Side-chain swaps in a minibinder against a bacterial methyltransferase

The target was a methyltransferase from Pseudomonadota, possibly one domain of a larger protein. Its site combined helices, strands and loops, with hydrophobic side chains lying among charged ones.

Target sequence: MIVDPAVRAALDTMEERWAREQREQARIPREEAYARVDEFLLPIGPETGRLIHDLIRQGGLKSILEVGSSYGYSTLWLADAARAVDGCVTSLELHAGKIAAARETLAEVGLANRVDFIAGDALASIHALTGPFDLVLIDLWKDLYIPCLDRLGGKLAAGAIIVADNMLFPPENADNAAAYRRAVRARGDMDSVLLPIGAGIEISRKHG

Starting binder, 73 residues: MSKEEEKKYLRKAIEKLKKYENDPVISVLVKKLIEGFESAVSSSSGLSNIYKILNAALDALRKEKEKEEKKKR

Modelled complex:
């Protein structure tokens, strides 16, 4: 068992919530689901979470940036992996209430000291951060992915990995996802690939 | 995740990756990923080498790009 048992239990609870919310979303008008978007967990899911956890541990990736904490589902995966390599997570989230919930969950599993939450606009927060980061997870509004990529210039360690979620799902994001993939693949300082895991993820690596 | 669950996961990933095996831009990387995942299944190493497999695939892609740049000169 690679994931700490308390963390696994917290992830199980959130995955049960996700299943309930998916059933609820299927029963309500699309316009109502959109209006209530901040109530829903909307996690990266266990396949993507496990992959990133494995990459951090196996690569010894110590400095981790999360762009879009939400209620802390991916944060649990990142923080547990960071503990295993004696690393740290910087986690960006617009809504202070979501941060409060995520912080509480992390405290319950003994990982609060591994995460530094920053409330506010992600682009402003990235601008203020120095780095370098060894791994970045991008999981916010899809039209912000390219602006985030642009702001990370000079803040990535050699060999750093960027993981961008939602490349294949939902279909409404298809144009933004394709634009992000074109942008990151056009950079002379990165190699990049789409993995059909979870909702589809673009994995990019900074040249040395 | 058990070793059998990891093999099932890897087999699904291989199946999905085969759709891109002939993609003109990424086929070299995709073939390298498939090779690594197939080796992990047959050796029962599961996900224990995923970081190495990913980096080998990205290295192969970069090497192919460097060949194309040299041909332009």
């Amino acid at each position: 068992m690679i994931v700490d048992p308390a963390v696994r239990a917290a992830l199980d609870t959130m995955e049960e919530r996700w299943a309930r919310e998916q059933r609820e979303q299927a029963r309500i008008p699309r316009e109502e689901a959109y209006a209530r978007v901040d109530e829903f967990l909307l996690p990266i899911g266990p396949e993507t979470g496990r992959l990133i956890h494995d990459l951090i541990r196996q690569g010894g990736l110590k400095s981790i940036l999360e762009v879009g904490s939400s209620y802390g589902y991916s944060t649990l995966w990142l923080a547990d992996a960071a503990r295993a390599v004696d690393g740290c997570v910087t986690s960006l989230e617009l809504h202070a209430g979501k941060i409060a919930a995520a912080r509480e969950t992390l405290a319950e599993v003994g990982l609060a000291n591994r995460v530094d939450f920053i409330a506010g606009d992600a682009l402003a927060s990235i601008h203020a951060l120095t780095g370098p980061f060894d791994l970045v997870l991008i999981d916010l509004w899809k039209d912000l992915y390219i602006p985030c990529l642009d702001r990370l210039g000079g803040k990535l360690a050699a060999g750093a990995i960027i993981v961008a979620d939602n490349m294949l799902f939902p279909p409404e994001n298809a144009d933004n996802a394709a634009a992000y993939r074109r942008a990151v693949r056009a950079r002379g300082d990165m190699d990049s690939v789409l993995l059909p895991i979870g909702a589809g993820i673009e994995i990019s690596r900074k040249h040395g | 995740m058990s070793k059998e669950e990891e093999k099932k996961y890897l087999r699904k990933a291989i199946e999905k990756l085969k759709k891109y095996e002939n993609d003109p831009v990424i086929s070299v990387l995709v073939k390298k990923l498939i090779e690594g995942f197939e080796s992990a299944v047959s050796s029962s190493s599961g996900l224990s080498n995923i970081y190495k497999i990913l980096n080998a695939a990205l290295d192969a892609l970069r090497k192919e790009k460097e060949k194309e740049e040299k041909k332009k000169r």

At the start, binder helix 3 laid Tyr51 and Leu54 against target Leu55 and nearby isoleucines, while its Asn55 and Asp59 engaged target Arg205. Helix 1 reached target Glu47, Arg50 and Pro196, and helix 2 touched target Val193. All structures and binding changes here were computed, not measured. Each variant was compared with the running best, initially the starting design. Residues belong to the binder unless marked as the target's.

1. L47P was predicted to be harmless. Leu47, in a loop, had rested on target Arg50 and made a backbone hydrogen bond to target Gln58. Proline kept neither contact, but Tyr9 and Asn49 picked up packing on those residues, perhaps compensating. The swap was not retained.

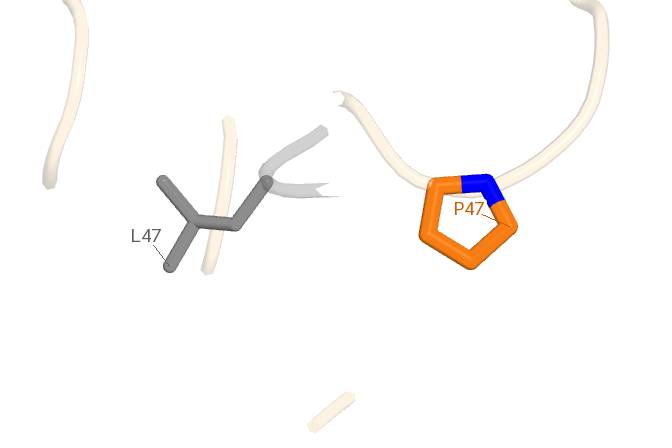
L47P is shown with the old binder laid onto the new pose, the old side chain gray and the new one orange; target residues, blue in close-ups, are too distant to be drawn. Here and below, any dashes link polar atoms that lie close in one sampled model; the text follows the consensus of the predictions, so the two can differ.

2. N55I+R62L brought a large predicted loss and was dropped. On helix 3, Asn55 had hydrogen-bonded to target Arg205, and Arg62 to target His207. Hydrocarbon side chains cannot make such bonds, a plausible cause, although the variant could not be placed reliably on the target.

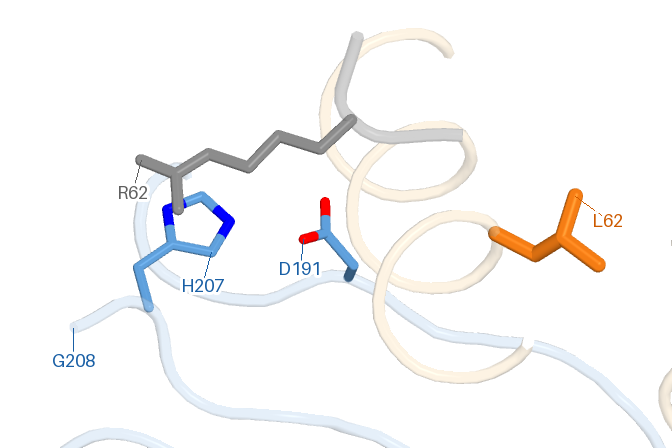
R62L is overlaid on the earlier pose beside target Asp191, His207 and Gly208.

3. D59L+R62K was expected to reduce affinity sharply and was discarded. Leucine removed the helix 3 charge that had paired with target Arg205, while lysine preserved the positive charge at position 62. The former looked more disruptive, but no dependable complex emerged to check this.

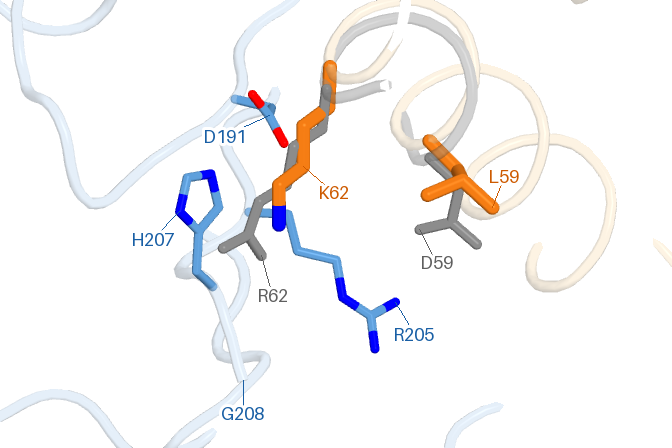
D59L+R62K appears with target Asp191, Arg205, His207 and Gly208.

4. L47Q+N49H left the modelled interaction about as strong, so the running best stood. Gln47 had no lasting partner, and His49, like the asparagine before it, only grazed target Gln58. Arg62 gained a salt bridge to target Asp191. Again, the loop's leucine seemed dispensable.

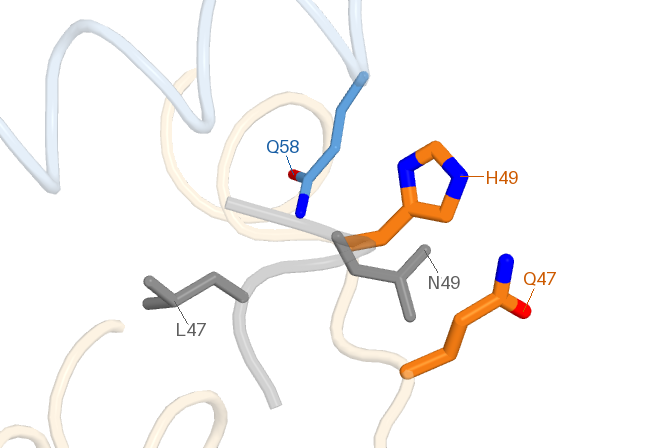
L47Q+N49H is drawn near target Gln58, with the old binder laid onto the new pose.

5. Y51W+R62K was predicted to be neutral and was not adopted. Tryptophan preserved the tyrosine's contacts and also reached target Leu61. Lys62 stayed against target Asp191 but let go of target His207. This tolerance of lysine pointed toward D59L as the likelier problem in variant 3.

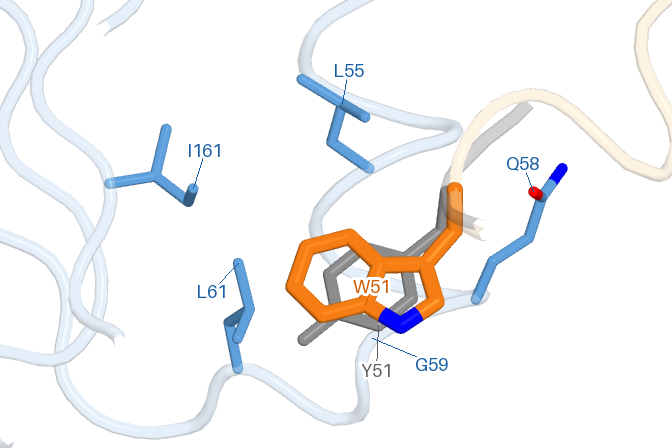
Y51W is shown among target Leu55, Gln58, Gly59, Leu61 and Ile161.

6. L33M was expected neither to help nor to hurt. On helix 2, methionine settled against target Leu195, which leucine had only brushed, while Leu47 came away from target Arg50. The closer packing earned no evident advantage, and leucine stayed.

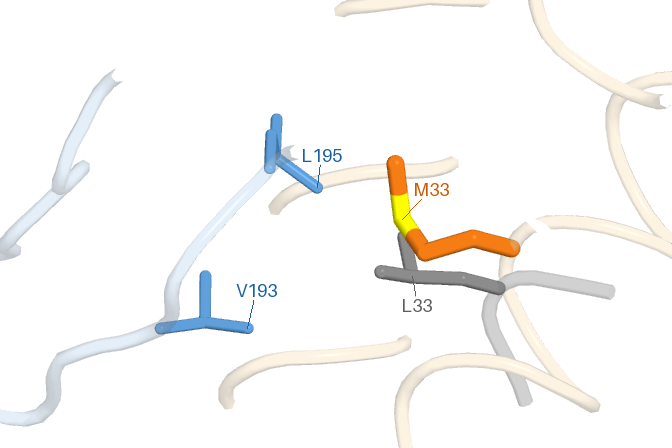
L33M appears beside target Val193 and Leu195.

7. S48I+N55D was predicted to be very harmful and was set aside. Loop residue Ser48 had scarcely met target Gln58, whereas Asn55 had hydrogen-bonded to target Arg205. Aspartate might seem a good partner for arginine, so the old contacts offered no clear explanation, and the new pose was uncertain.

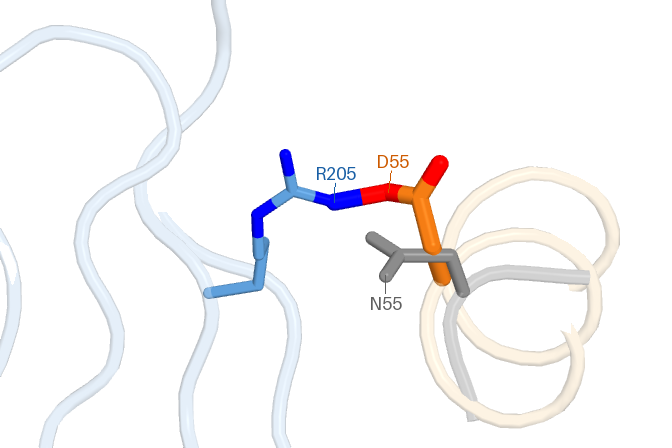
N55D is drawn with target Arg205.

8. With Y9K+N49K, the modelled interaction got much weaker, and neither swap was kept. Tyr9 on helix 1 had lain against target Glu47. Lysine gave up the ring and may have been repelled by target Arg50, but without a trustworthy pose, the loop swap could not be cleared either.

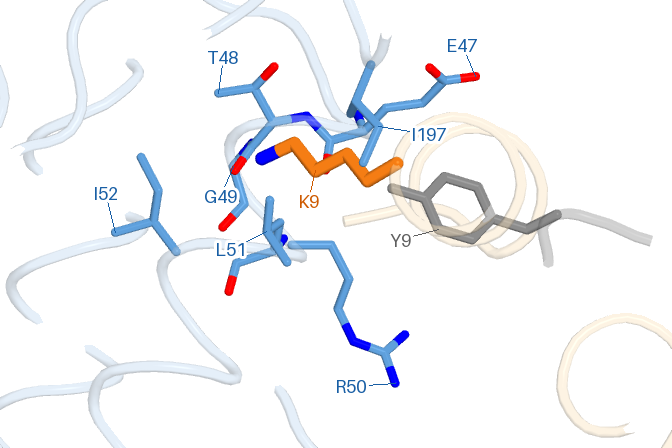
Y9K is overlaid on the earlier pose near target Glu47, Arg50, Leu51 and Ile197.

9. Y51M+L54E produced a large predicted loss and was rejected. Both original residues had covered target Leu55, with Tyr51 also on target Ile161 and Leu54 on target Ile203. No convincing complex remained. Burying a charge in this hydrophobic patch was probably costly, as losing the ring may have been.

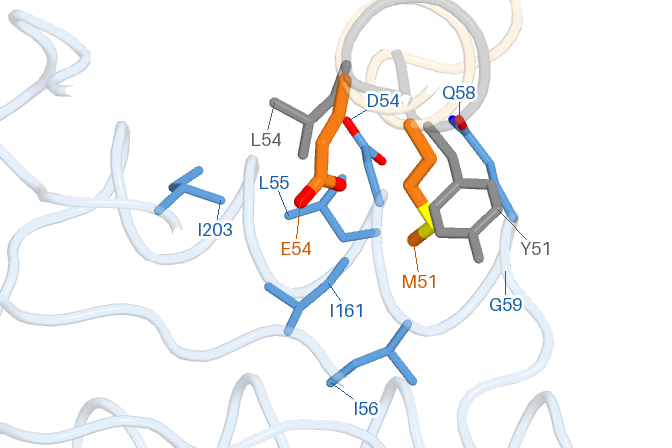
Y51M+L54E is overlaid on the earlier pose by target Leu55, Gln58, Ile161 and Ile203.

10. A13I+I26Q was expected to enhance affinity greatly and became the running best. Neither position had previously held a steady contact. The larger Ile13 on helix 1 now reached target Ile197, while Gln26, in a loop, hydrogen-bonded to target Arg185 and the backbone of target Ser192, as isoleucine's side chain could not. Tyr20 also met target Leu194. Either swap, or both, could have supplied the gain.

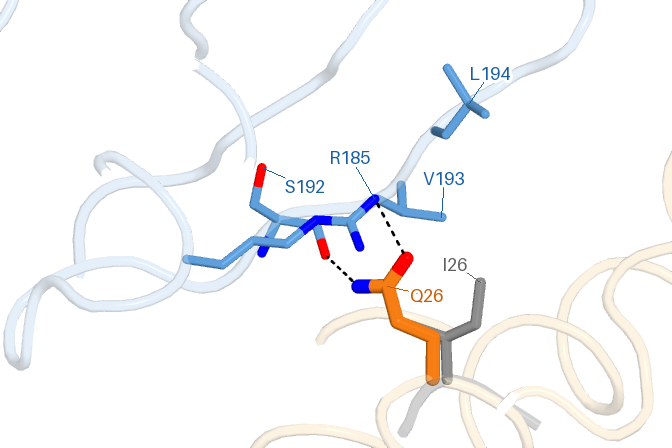
I26Q is shown with target Arg185, Ser192, Val193 and Leu194.

11. L33M+S48E made no appreciable predicted difference and was not carried forward. Met33 only skimmed target Leu195. Glu48 kept serine's backbone hydrogen bond to target Gln58, a contact that needs no particular side chain.

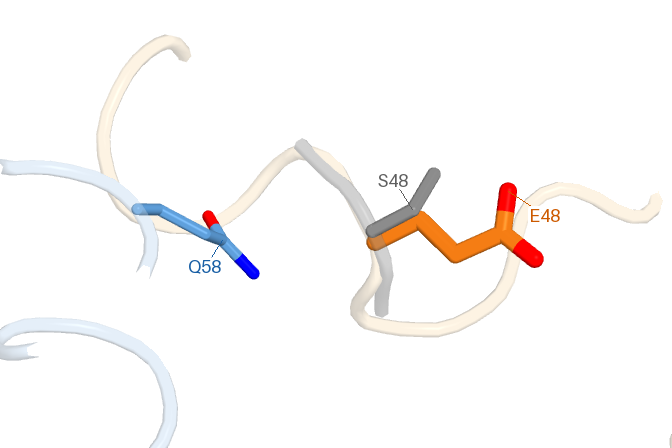
S48E appears next to target Gln58.

12. V25E gave a predicted gain and joined the running best. Valine had found no stable partner from its loop, whereas glutamate formed a salt bridge with target Arg185, the likely benefit. Elsewhere, Tyr9 gained a hydrogen bond to the backbone of target Leu51, and Gln26 lost its bond to target Ser192.

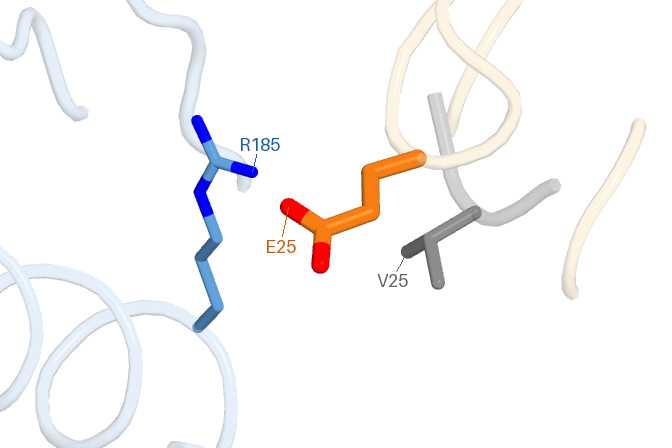
V25E is drawn with target Arg185.

13. L54E+D59N was expected to hurt badly and went no further. Glutamate again replaced the leucine covering target Leu55 and Ile203, and asparagine removed the charge paired with target Arg205. Either could explain the loss, but the binder's placement was too uncertain to tell.

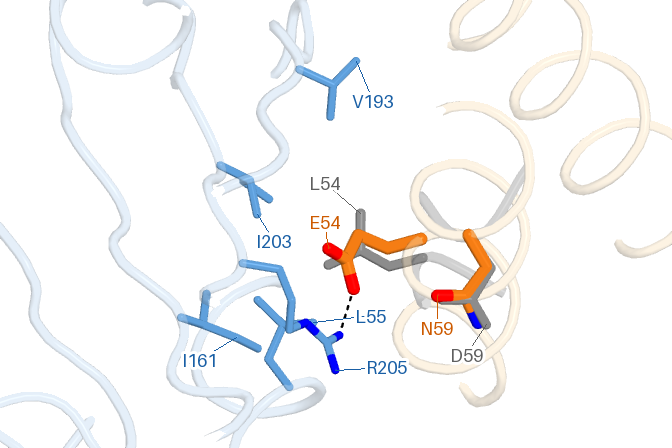
L54E+D59N is shown with target Leu55, Ile161, Val193, Ile203 and Arg205.

14. Y51T+D59L weakened the modelled interaction greatly and was dropped. Threonine still held target Gln58 but no longer reached target Leu55, Leu61 or Ile161. Leu59 lost the salt bridge to target Arg205, and Asn55 lost its backbone bond to that arginine. Both hydrophobic and polar losses probably mattered.

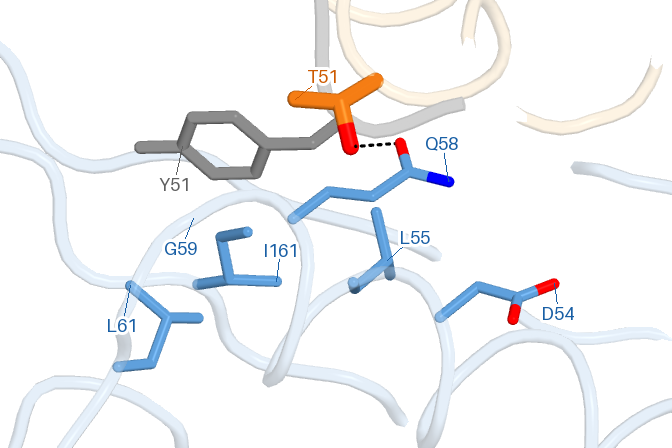
Y51T appears among target Asp54, Leu55, Gln58, Leu61 and Ile161.

15. Y9W+Y51T was predicted to be strongly harmful, leaving the running best unchanged. Trp9 leaned on target Glu47 without tyrosine's hydrogen bonds to the target backbone. Thr51 bonded to target Asp54 and Gln58 but again fell short of target Leu61 and Ile161, suggesting that polar contacts could not replace the ring.

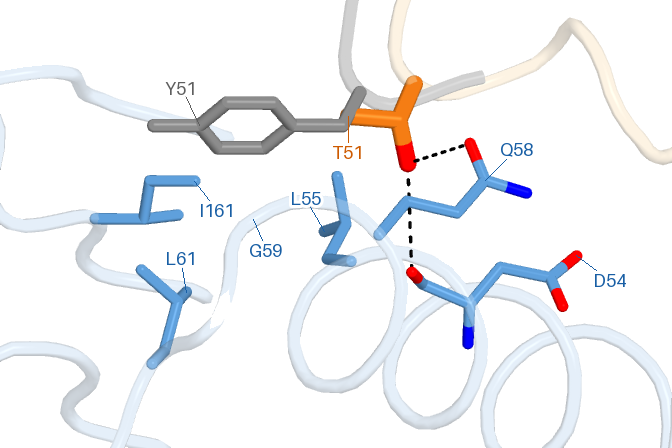
Y51T is drawn with target Asp54, Leu55, Gln58, Gly59, Leu61 and Ile161.

16. Y9W+F37L was expected to help and became the running best. Tryptophan traded tyrosine's bonds to the target backbone for broad packing across target Glu47, Arg50 and Leu51, plus a hydrogen bond to target Asp54. Position 37 on helix 2 had no steady target contact before or after, though it may have acted through the binder's fold. The result cast Y51T as the likelier cause of the preceding loss.

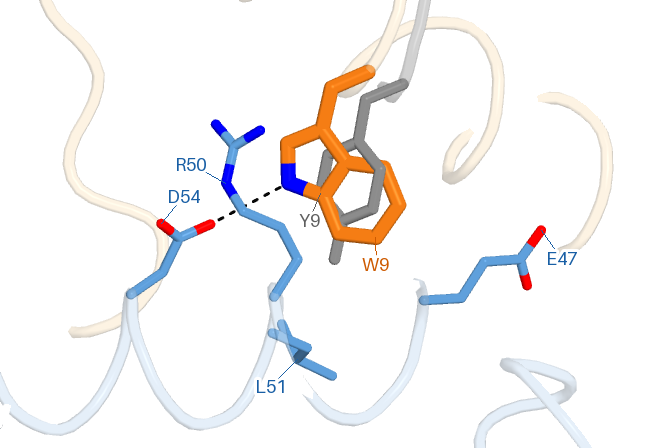
Y9W is shown with target Glu47, Arg50, Leu51 and Asp54.

17. E25Y+N49W led to a predicted loss and was not kept. Glu25 had by now formed salt bridges with target Arg181 and Arg185. Tyrosine lay against the latter and bonded to the backbone of target Ser192, apparently a poor exchange for charge pairing. However, position 49 also loosened from target Gln58, and Trp9 lost its bond to target Asp54.

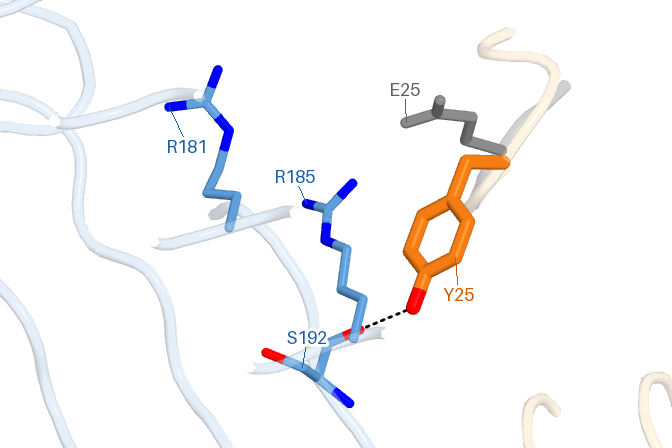
E25Y appears with target Arg181, Arg185 and Ser192.

18. L17I+L29A strengthened the modelled interaction, and both swaps were retained. Ile17 on helix 1, like leucine, only brushed target Leu195 and Pro196. Ala29 on helix 2 largely withdrew from target Val193, while Leu58 gained packing on target Ser192 and Val193. The smaller residue may have let helix 3 settle closer, but the contacts did not clearly explain the gain.

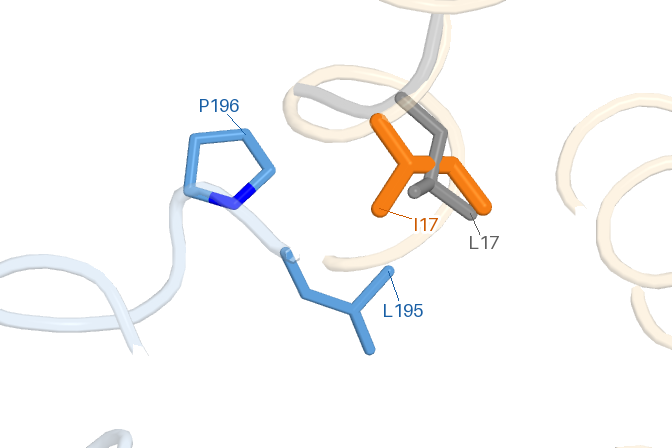
L17I is drawn beside target Leu195 and Pro196.

The best design overall was variant 18, carrying Y9W+A13I+L17I+V25E+I26Q+L29A+F37L. It showed a large predicted gain over the start, and its interface was modelled with confidence.

Final sequence: MSKEEEKKWLRKIIEKIKKYENDPEQSVAVKKLIEGLESAVSSSSGLSNIYKILNAALDALRKEKEKEEKKKR

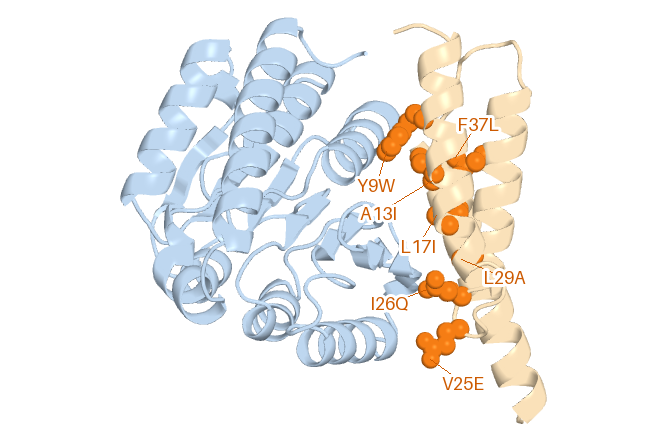
The final complex is shown with the target pale blue, the binder pale orange and the side chains that differ from the start as orange spheres.

On helix 3, the predictions favored a large aromatic residue at position 51 and leucine at 54, together covering target Leu55, Leu61, Ile161 and Ile203. They also favored keeping Asn55 and Asp59 against target Arg205, and a positive residue at 62 near target Asp191. On helix 1, the preferred designs had tryptophan at 9, spread over target Glu47, Arg50 and Leu51, and isoleucine at 13. In the following loop, they had glutamate at 25 and glutamine at 26 for target Arg185. Among the predicted gains, only that of Glu25 was isolated, and Ile17, Ala29 and Leu37 had no clear direct role.

Positions 33 and 47 tolerated the swaps tried without predicted benefit. Judging from paired swaps, the predictions argued against a small residue at 51, a negative charge at 54, lysine at 9, replacing Asn55, and removing the acid at 25 or 59.